Editing an antibody Fv against arsenate reductase

The surface of arsenate reductase that this antibody came to cover was a patchwork of helices and loops, where acidic and basic side chains mingled with a few hydrophobic ones. Every structure described here, like every gain, loss or tie, was estimated by computer rather than measured.

Target: MSEITIWHNPRCAKSRQTLELLRARGIEPKIVEYLKARPSVEQLRDAAKKLSARPADMMRKKEPAWRERDLNNAESDDDLFEAMFHEPVLIERPIVFRGDTAVIGRPPEAVLAII

Starting Fv: VH: EVQLVESGGGLVQPGGSLRLSCAASGFTLSSYDMNWVRQAPGKGLEWVGEIRNKRNGDTTHYAESVKGRFTISRDDSKNSLYLQMNSLKTEDTAVYYCARLARERSSRLHYYDYIDPWGQGTTVTVSS VL: DIVMTQTPLSLSVTPGQPASISCKSSQSLQISPGHSALNWVLQKPGQSPQRLIYEASNRFSGVPDRFSGSGSGTDFTLKISRVEAEDVGVYYCMQLYQTITFGQGTKLEIK

A model of the two together, with the target as the first chain:
Amino acid sequence: MSEITIWHNPRCAKSRQTLELLRARGIEPKIVEYLKARPSVEQLRDAAKKLSARPADMMRKKEPAWRERDLNNAESDDDLFEAMFHEPVLIERPIVFRGDTAVIGRPPEAVLAII
Amino acid sequence: EVQLVESGGGLVQPGGSLRLSCAASGFTLSSYDMNWVRQAPGKGLEWVGEIRNKRNGDTTHYAESVKGRFTISRDDSKNSLYLQMNSLKTEDTAVYYCARLARERSSRLHYYDYIDPWGQGTTVTVSS
Amino acid sequence: DIVMTQTPLSLSVTPGQPASISCKSSQSLQISPGHSALNWVLQKPGQSPQRLIYEASNRFSGVPDRFSGSGSGTDFTLKISRVEAEDVGVYYCMQLYQTITFGQGTKLEIK
């Protein structure tokens, strides 16, 4: 069985609920607390690829950093990946990975598509 | 003017404990990632650990050489950073610096990081 | 972990002559095109480190123009066009891409 990884924030209800759902299905994922172990730019690009999403679709647009960095006016995906690299709070959570795919656990039940 | 002043260094026996303090002035310490860096006598600079800014959850990260023995914390009311050092080894003998990770804008959407200020350092000697 | 390798570890330079220090990282430090998380710092004898260069090639205010940085990705160079007595000390490259890692340092002396 392919290893499952969760980018987890223990202070986030959806992140905790997603982890609980995985465990209820007998899965113990590799837990990455991305606020402690900041993802590299390459890991962020890989996440977007596995989500089949633009980087803006994996970001928390209501965070103050979004407005402060003027990200509505980003001219390229590189601007958004740089922003997430510098401000990990901009990363939407949780993100659950399996092989070449990923889903955002919002709602937590979305992870059922890849388990 | 921005300043960092370390204190709490001294002589301690192996296995002992020591708590270093770093007082910040001229800026709000909790708005920045803060770091501890050490330098053993006659050696180069070695990163010890960090505490991320309040916006990023106050999370901490440590060098493998100190993980499980050292703890970084912050007291926002005193604008101060701390390094609790437990189970000290002779290899921990060094001058300890606190240092701020500053961030400035280089263009419309780009920021760069650098270290400023550095404190003056406080000396820890671990010896039998 | 990102390993930073400096060469040479020691330089002895006649005043007025150039100096060059190489720094190589085990991983790319590129955040985006034109932006690498590489700093240079100088530690003069008996002092705390002080900033010189940010993003591989940009001098901080107050740093003389005889200092120049270049490189991107994994290979970086600090050059001093004409070494002066005040330049003595230990030069470190420092990556800020993932946590902080320093090179071993290059001790610059005047002969």

Binder residues are marked VH or VL, and all others belong to the target. Numbering runs sequentially along each chain, not by an antibody scheme.

Round 1. Tyrosine went in place of VH Arg55 in CDR-H2. The arginine's partners were unknown, because the starting Fv could not be placed reliably on the target. According to the prediction, the replacement made the binder worse at holding the target. A positive charge had given way to an aromatic ring, but no dependable contacts emerged to explain the loss.

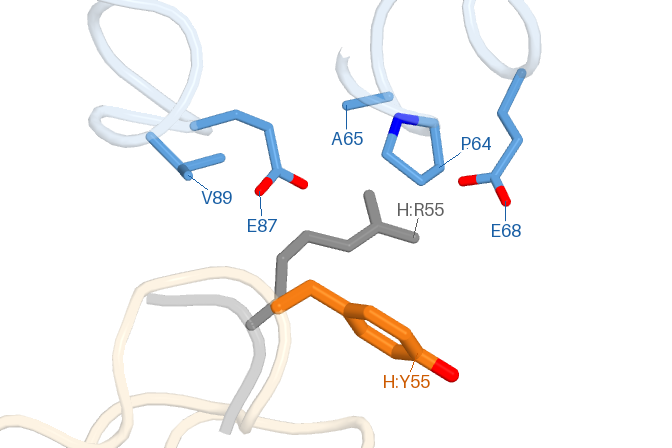
Tyrosine (orange) in place of VH Arg55 (gray), with target Glu68, Glu87 and Val89 (blue). These views use one predicted model apiece and draw its polar contacts as dashes; only those that persist from model to model count as bonds in the text.

Round 2. Glutamate was tried in place of VH Arg52, another CDR-H2 residue with unknown partners. In simulations of the complex, this variant was predicted to bind less favorably than the running best, still the starting Fv. Its placement was also uncertain, leaving the cost of the charge reversal unexplained.

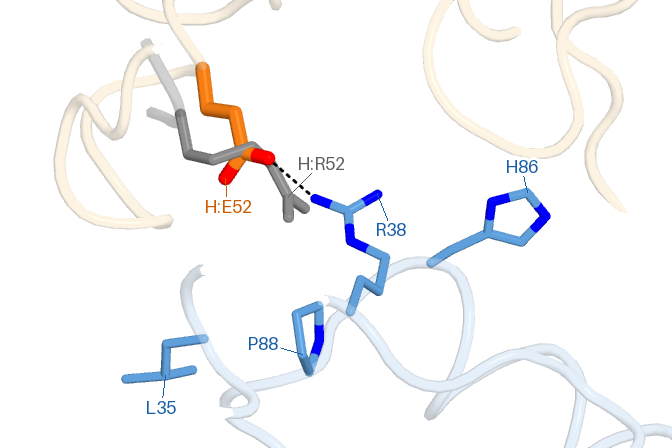
Glutamate in place of VH Arg52, with target Leu35, Arg38 and His86.

Round 3. Aspartate in place of VH Asn56 (CDR-H2) came with leucine in place of VL Pro33 (CDR-L1). Neither old residue had assignable contacts. With this pair, the binder ended up binding worse in the model. No trustworthy structure resulted, and neither replacement could be singled out.

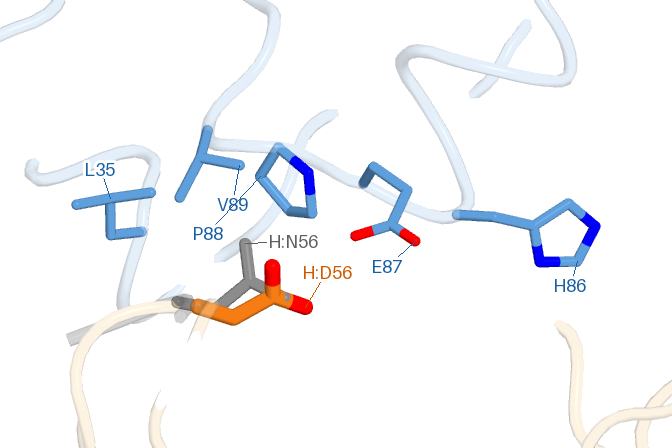
Aspartate in place of VH Asn56, with target Glu87, Pro88 and Val89.

Round 4. Phenylalanine went in place of VH Tyr111 in CDR-H3, whose contacts were likewise unresolved. The prediction was that this made the binder no better or worse at holding the target, and tyrosine stayed. The hydroxyl seemed to matter little, though the binding geometry remained unclear.

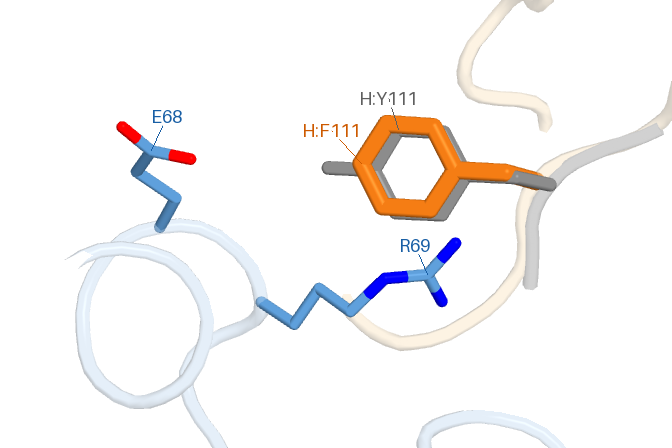
Phenylalanine in place of VH Tyr111, with target Glu68 and Arg69.

Round 5. Phenylalanine was put in place of VH Arg55, still without known partners. The variant's computed binding was less favorable than that of the running best. It had no settled position either, but two losses with aromatic rings suggested that arginine's charge or flexibility was useful.

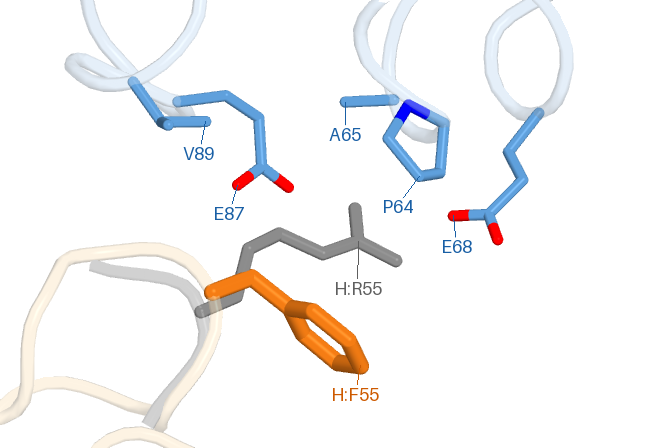
Phenylalanine in place of VH Arg55, with target Ala65, Glu68 and Glu87.

Round 6. Phenylalanine went in place of VH Leu109, a CDR-H3 residue with unresolved contacts. The binder ended up with far better predicted binding, and this variant became the running best. The complex now had a credible structure, with the ring resting against Asp70, Asn73, Ala74, Glu75 and Asp79. A broad, flat ring may have fitted this mostly polar stretch better than branched leucine, since even polar residues offer backbone and carbon atoms for packing.

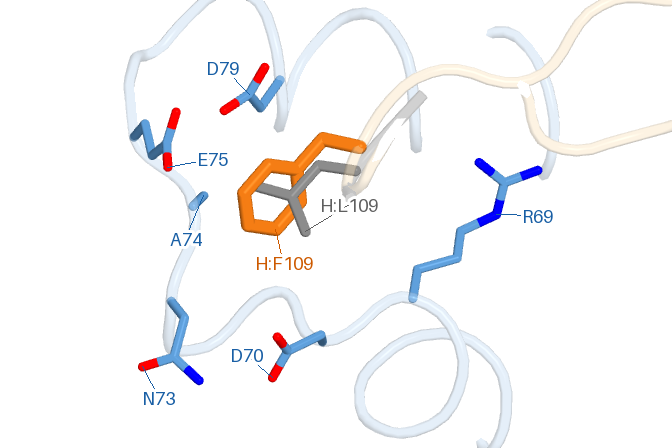
Phenylalanine in place of VH Leu109, with target Asp70, Asn73, Ala74, Glu75 and Asp79.

Round 7. Glutamine was tried in place of VH Arg103 in CDR-H3. The arginine had leaned on His86 and hydrogen-bonded to its side chain and backbone, while lying near Arg38 and Arg69. According to the prediction, glutamine made the binder better at holding the target, and it was kept. It hydrogen-bonded to Arg69 and His86, and the backbone of VL Leu96 gained a hydrogen bond to Arg38. The neutral amide probably relieved repulsion between positive charges while preserving polar contact.

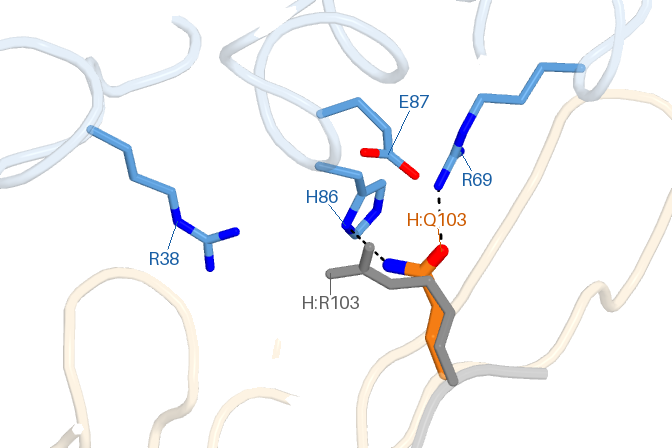
Glutamine in place of VH Arg103, with target Arg38, Arg69 and His86.

Round 8. Leucine in place of VL Pro33 was tested alone. The proline had only grazed Asp78. In simulations, the variant was predicted to bind about as favorably as the running best, so proline remained. Leucine found no lasting contact, as might be expected at the rim of an interface. This cast suspicion on VH Asp56 in round 3, although the background had since changed.

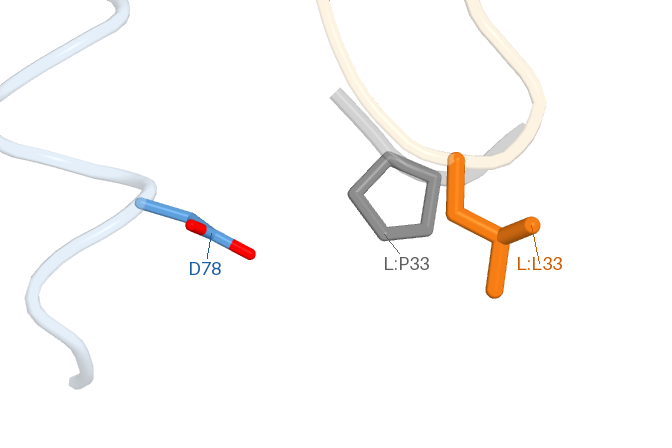
Leucine in place of VL Pro33, with target Asp78.

Round 9. Aspartate went in place of VH Arg55, which in the running best formed salt bridges with Glu68 and Glu87 and lay against Glu87 and Val89. The binder ended up binding far worse in the model. Aspartate merely brushed Val89, and both bridges were gone. An acidic patch that favors a long, positive side chain would explain this loss, and perhaps those with tyrosine and phenylalanine too.

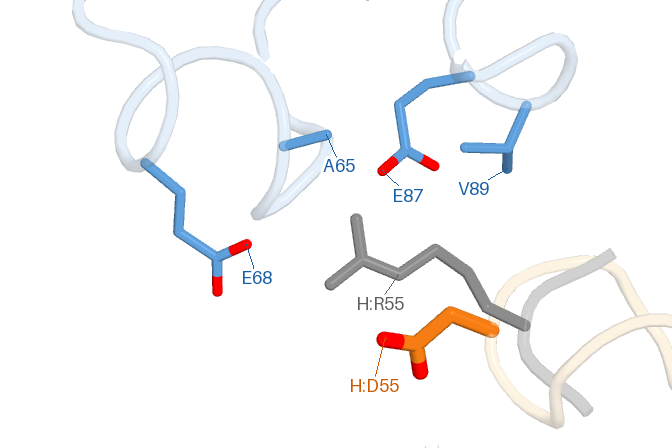
Aspartate in place of VH Arg55, with target Glu68, Glu87 and Val89.

Round 10. Glutamine in place of VH Asn56 was paired with alanine in place of VL Thr99 (CDR-L3). The asparagine had skimmed Leu35, Glu87, Pro88 and Val89, and the threonine had no regular partner. Together the replacements were predicted to make the binder better at holding the target, and both were carried forward. Glutamine nestled against Glu87 and Val89, hydrogen-bonding to the former and to the latter's backbone. VH Arg55 also gained packing with Ala65, and VH Thr59 with Leu35. Since VL Ala99 stayed clear of the target, glutamine's extra reach was a plausible cause, but neither replacement was tested alone.

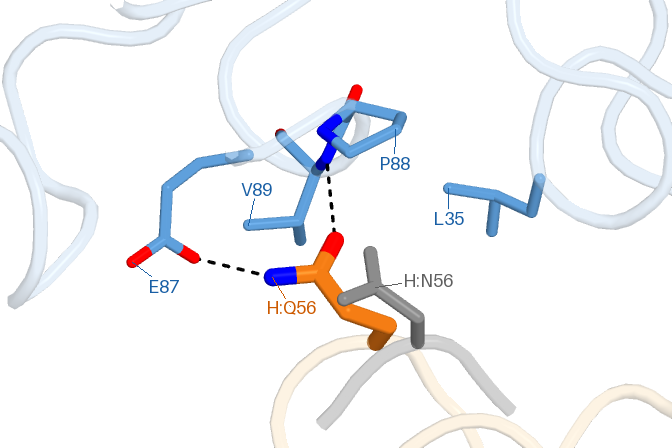
Glutamine in place of VH Asn56, with target Leu35, Glu87 and Val89.

Round 11. Leucine went in place of VH Arg52, and glutamate in place of VH Leu101 (CDR-H3). The arginine had sat near the similarly charged Arg38, while VH Leu101 had no stable target contact. Simulations predicted far less favorable binding than for the running best, and the variant was dropped. Neither new residue engaged the target, VH Arg55 lost Ala65, and VH Gln56 lost its hydrogen bond and packing with Glu87. A charge at a hydrophobic position might have disturbed CDR-H3, but this round could not separate the two effects.

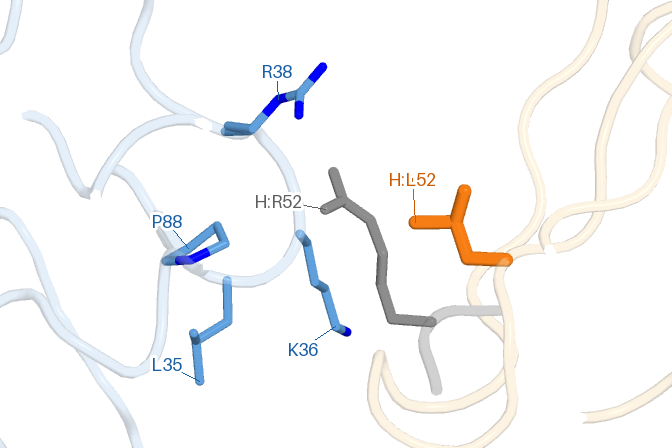
Leucine in place of VH Arg52, with target Leu35, Lys36 and Arg38.

Round 12. Leucines went in place of both VH Arg52, the neighbor of Arg38, and VH Gly57 (CDR-H2), which had lightly touched Arg11. The modelled binder ended up binding about as well as before, and neither was kept. VH Leu52 grazed Lys36, and VH Leu57 settled against Leu35. VH Gln56 traded Glu87 for packing with Pro88 and a hydrogen bond to the Leu35 backbone, while VH Arg55 lost Ala65. Gains and losses may have cancelled. Because the same contacts had vanished in round 11, VH Glu101 looked the likelier cause of that large drop.

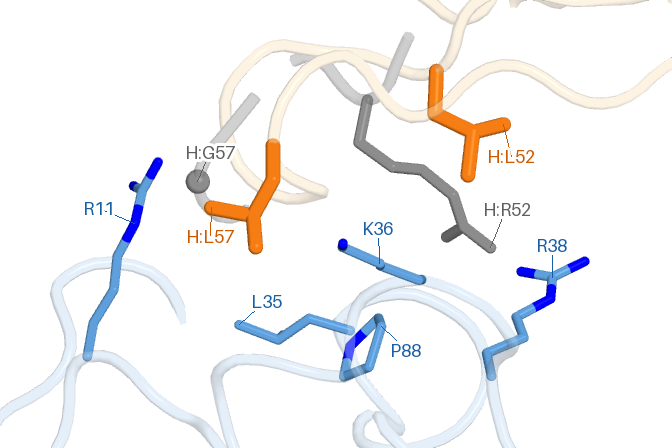
Leucines in place of VH Arg52 and VH Gly57, with target Arg11, Leu35, Lys36 and Arg38.

Round 13. Aspartate in place of VH Phe109 came with phenylalanine in place of VL Tyr97 (CDR-L3). The VH ring had covered its patch between Asp70 and Asp79, while the tyrosine had rested on Ser40 and Phe85 and hydrogen-bonded to the Val41 backbone. According to the prediction, the pair made the binder far worse at holding the target, and it was discarded. The Fv docked differently: VH Asp109 made a backbone-to-backbone hydrogen bond with Ala13 and a salt bridge with Lys14, and VL Phe97 met Val89. The original acidic patch probably repelled aspartate, though the missing tyrosine hydroxyl may also have mattered.

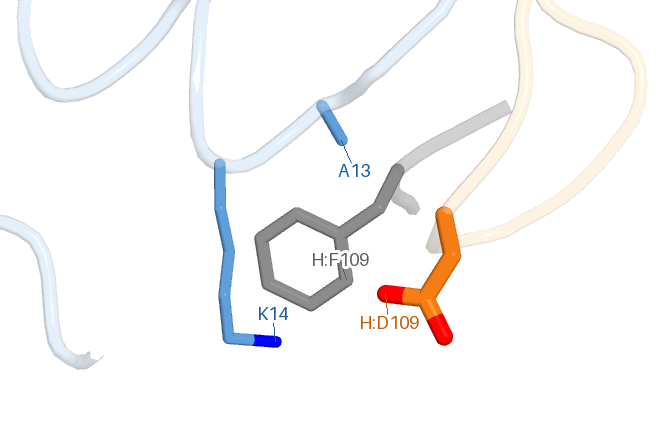
Aspartate in place of VH Phe109, with target Ala13 and Lys14 and the old binder laid onto the new pose.

Round 14. Leucine alone went in place of VH Gly57, which had made glancing contact with Arg11. The variant's computed binding was about as favorable as that of the running best, so glycine stayed. Leucine lay against Arg11 and Leu35, and its backbone hydrogen-bonded to Arg11. Why these added contacts brought no benefit was unclear.

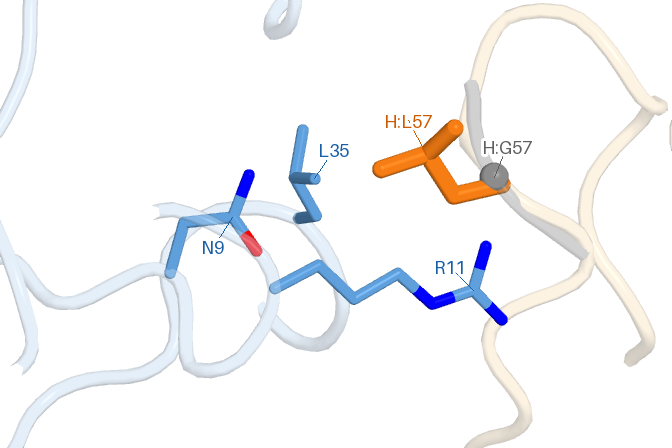
Leucine in place of VH Gly57, with target Asn9, Arg11 and Leu35.

The best design overall came from round 10 and carried VH Gln56, VH Gln103, VH Phe109 and VL Ala99. It was predicted to bind far better than the starting Fv, through a confidently modelled interface.

Final Fv: VH: EVQLVESGGGLVQPGGSLRLSCAASGFTLSSYDMNWVRQAPGKGLEWVGEIRNKRQGDTTHYAESVKGRFTISRDDSKNSLYLQMNSLKTEDTAVYYCARLAQERSSRFHYYDYIDPWGQGTTVTVSS VL: DIVMTQTPLSLSVTPGQPASISCKSSQSLQISPGHSALNWVLQKPGQSPQRLIYEASNRFSGVPDRFSGSGSGTDFTLKISRVEAEDVGVYYCMQLYQAITFGQGTKLEIK

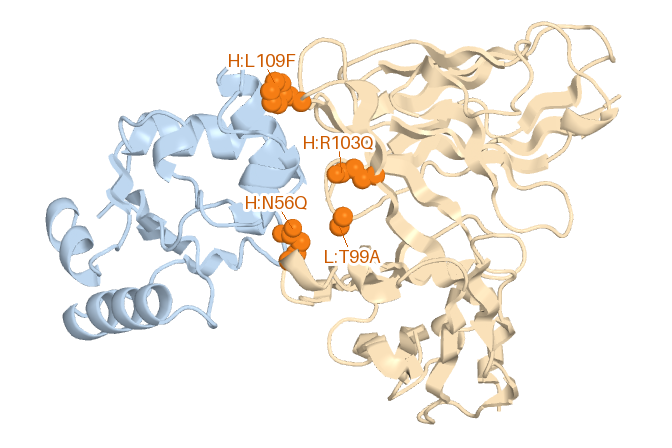
The final complex, with the target pale blue, the binder pale orange and side chains that differ from the start as orange spheres.

The predictions favored an aromatic ring at VH 109 against the patch around Ala74, and a long positive side chain at VH 55 to reach Glu68 and Glu87. At VH 103, near Arg38 and Arg69, they preferred a neutral hydrogen-bonding amide to arginine. Glutamine at VH 56, reaching Glu87 and Val89, was favored in company with VL Ala99.

Several other modelled contacts were never probed alone. VH Arg108 formed salt bridges with Asp70 and Glu75, and VH Asp113 with Arg38. VH His110, VL Ile31 and VL Ser32 gathered around Glu82, while VL Tyr97 spanned Ser40, Val41 and Phe85.

The predictions argued against aromatic or acidic residues at VH 55 and glutamate at VH 52. Acidic residues at VH 56, VH 101 and VH 109 also fared poorly, though only paired replacements tested them. Leucine at VL 33 or VH 57 brought no computed gain, so matching local charge and shape appeared to count for more than simply adding contact.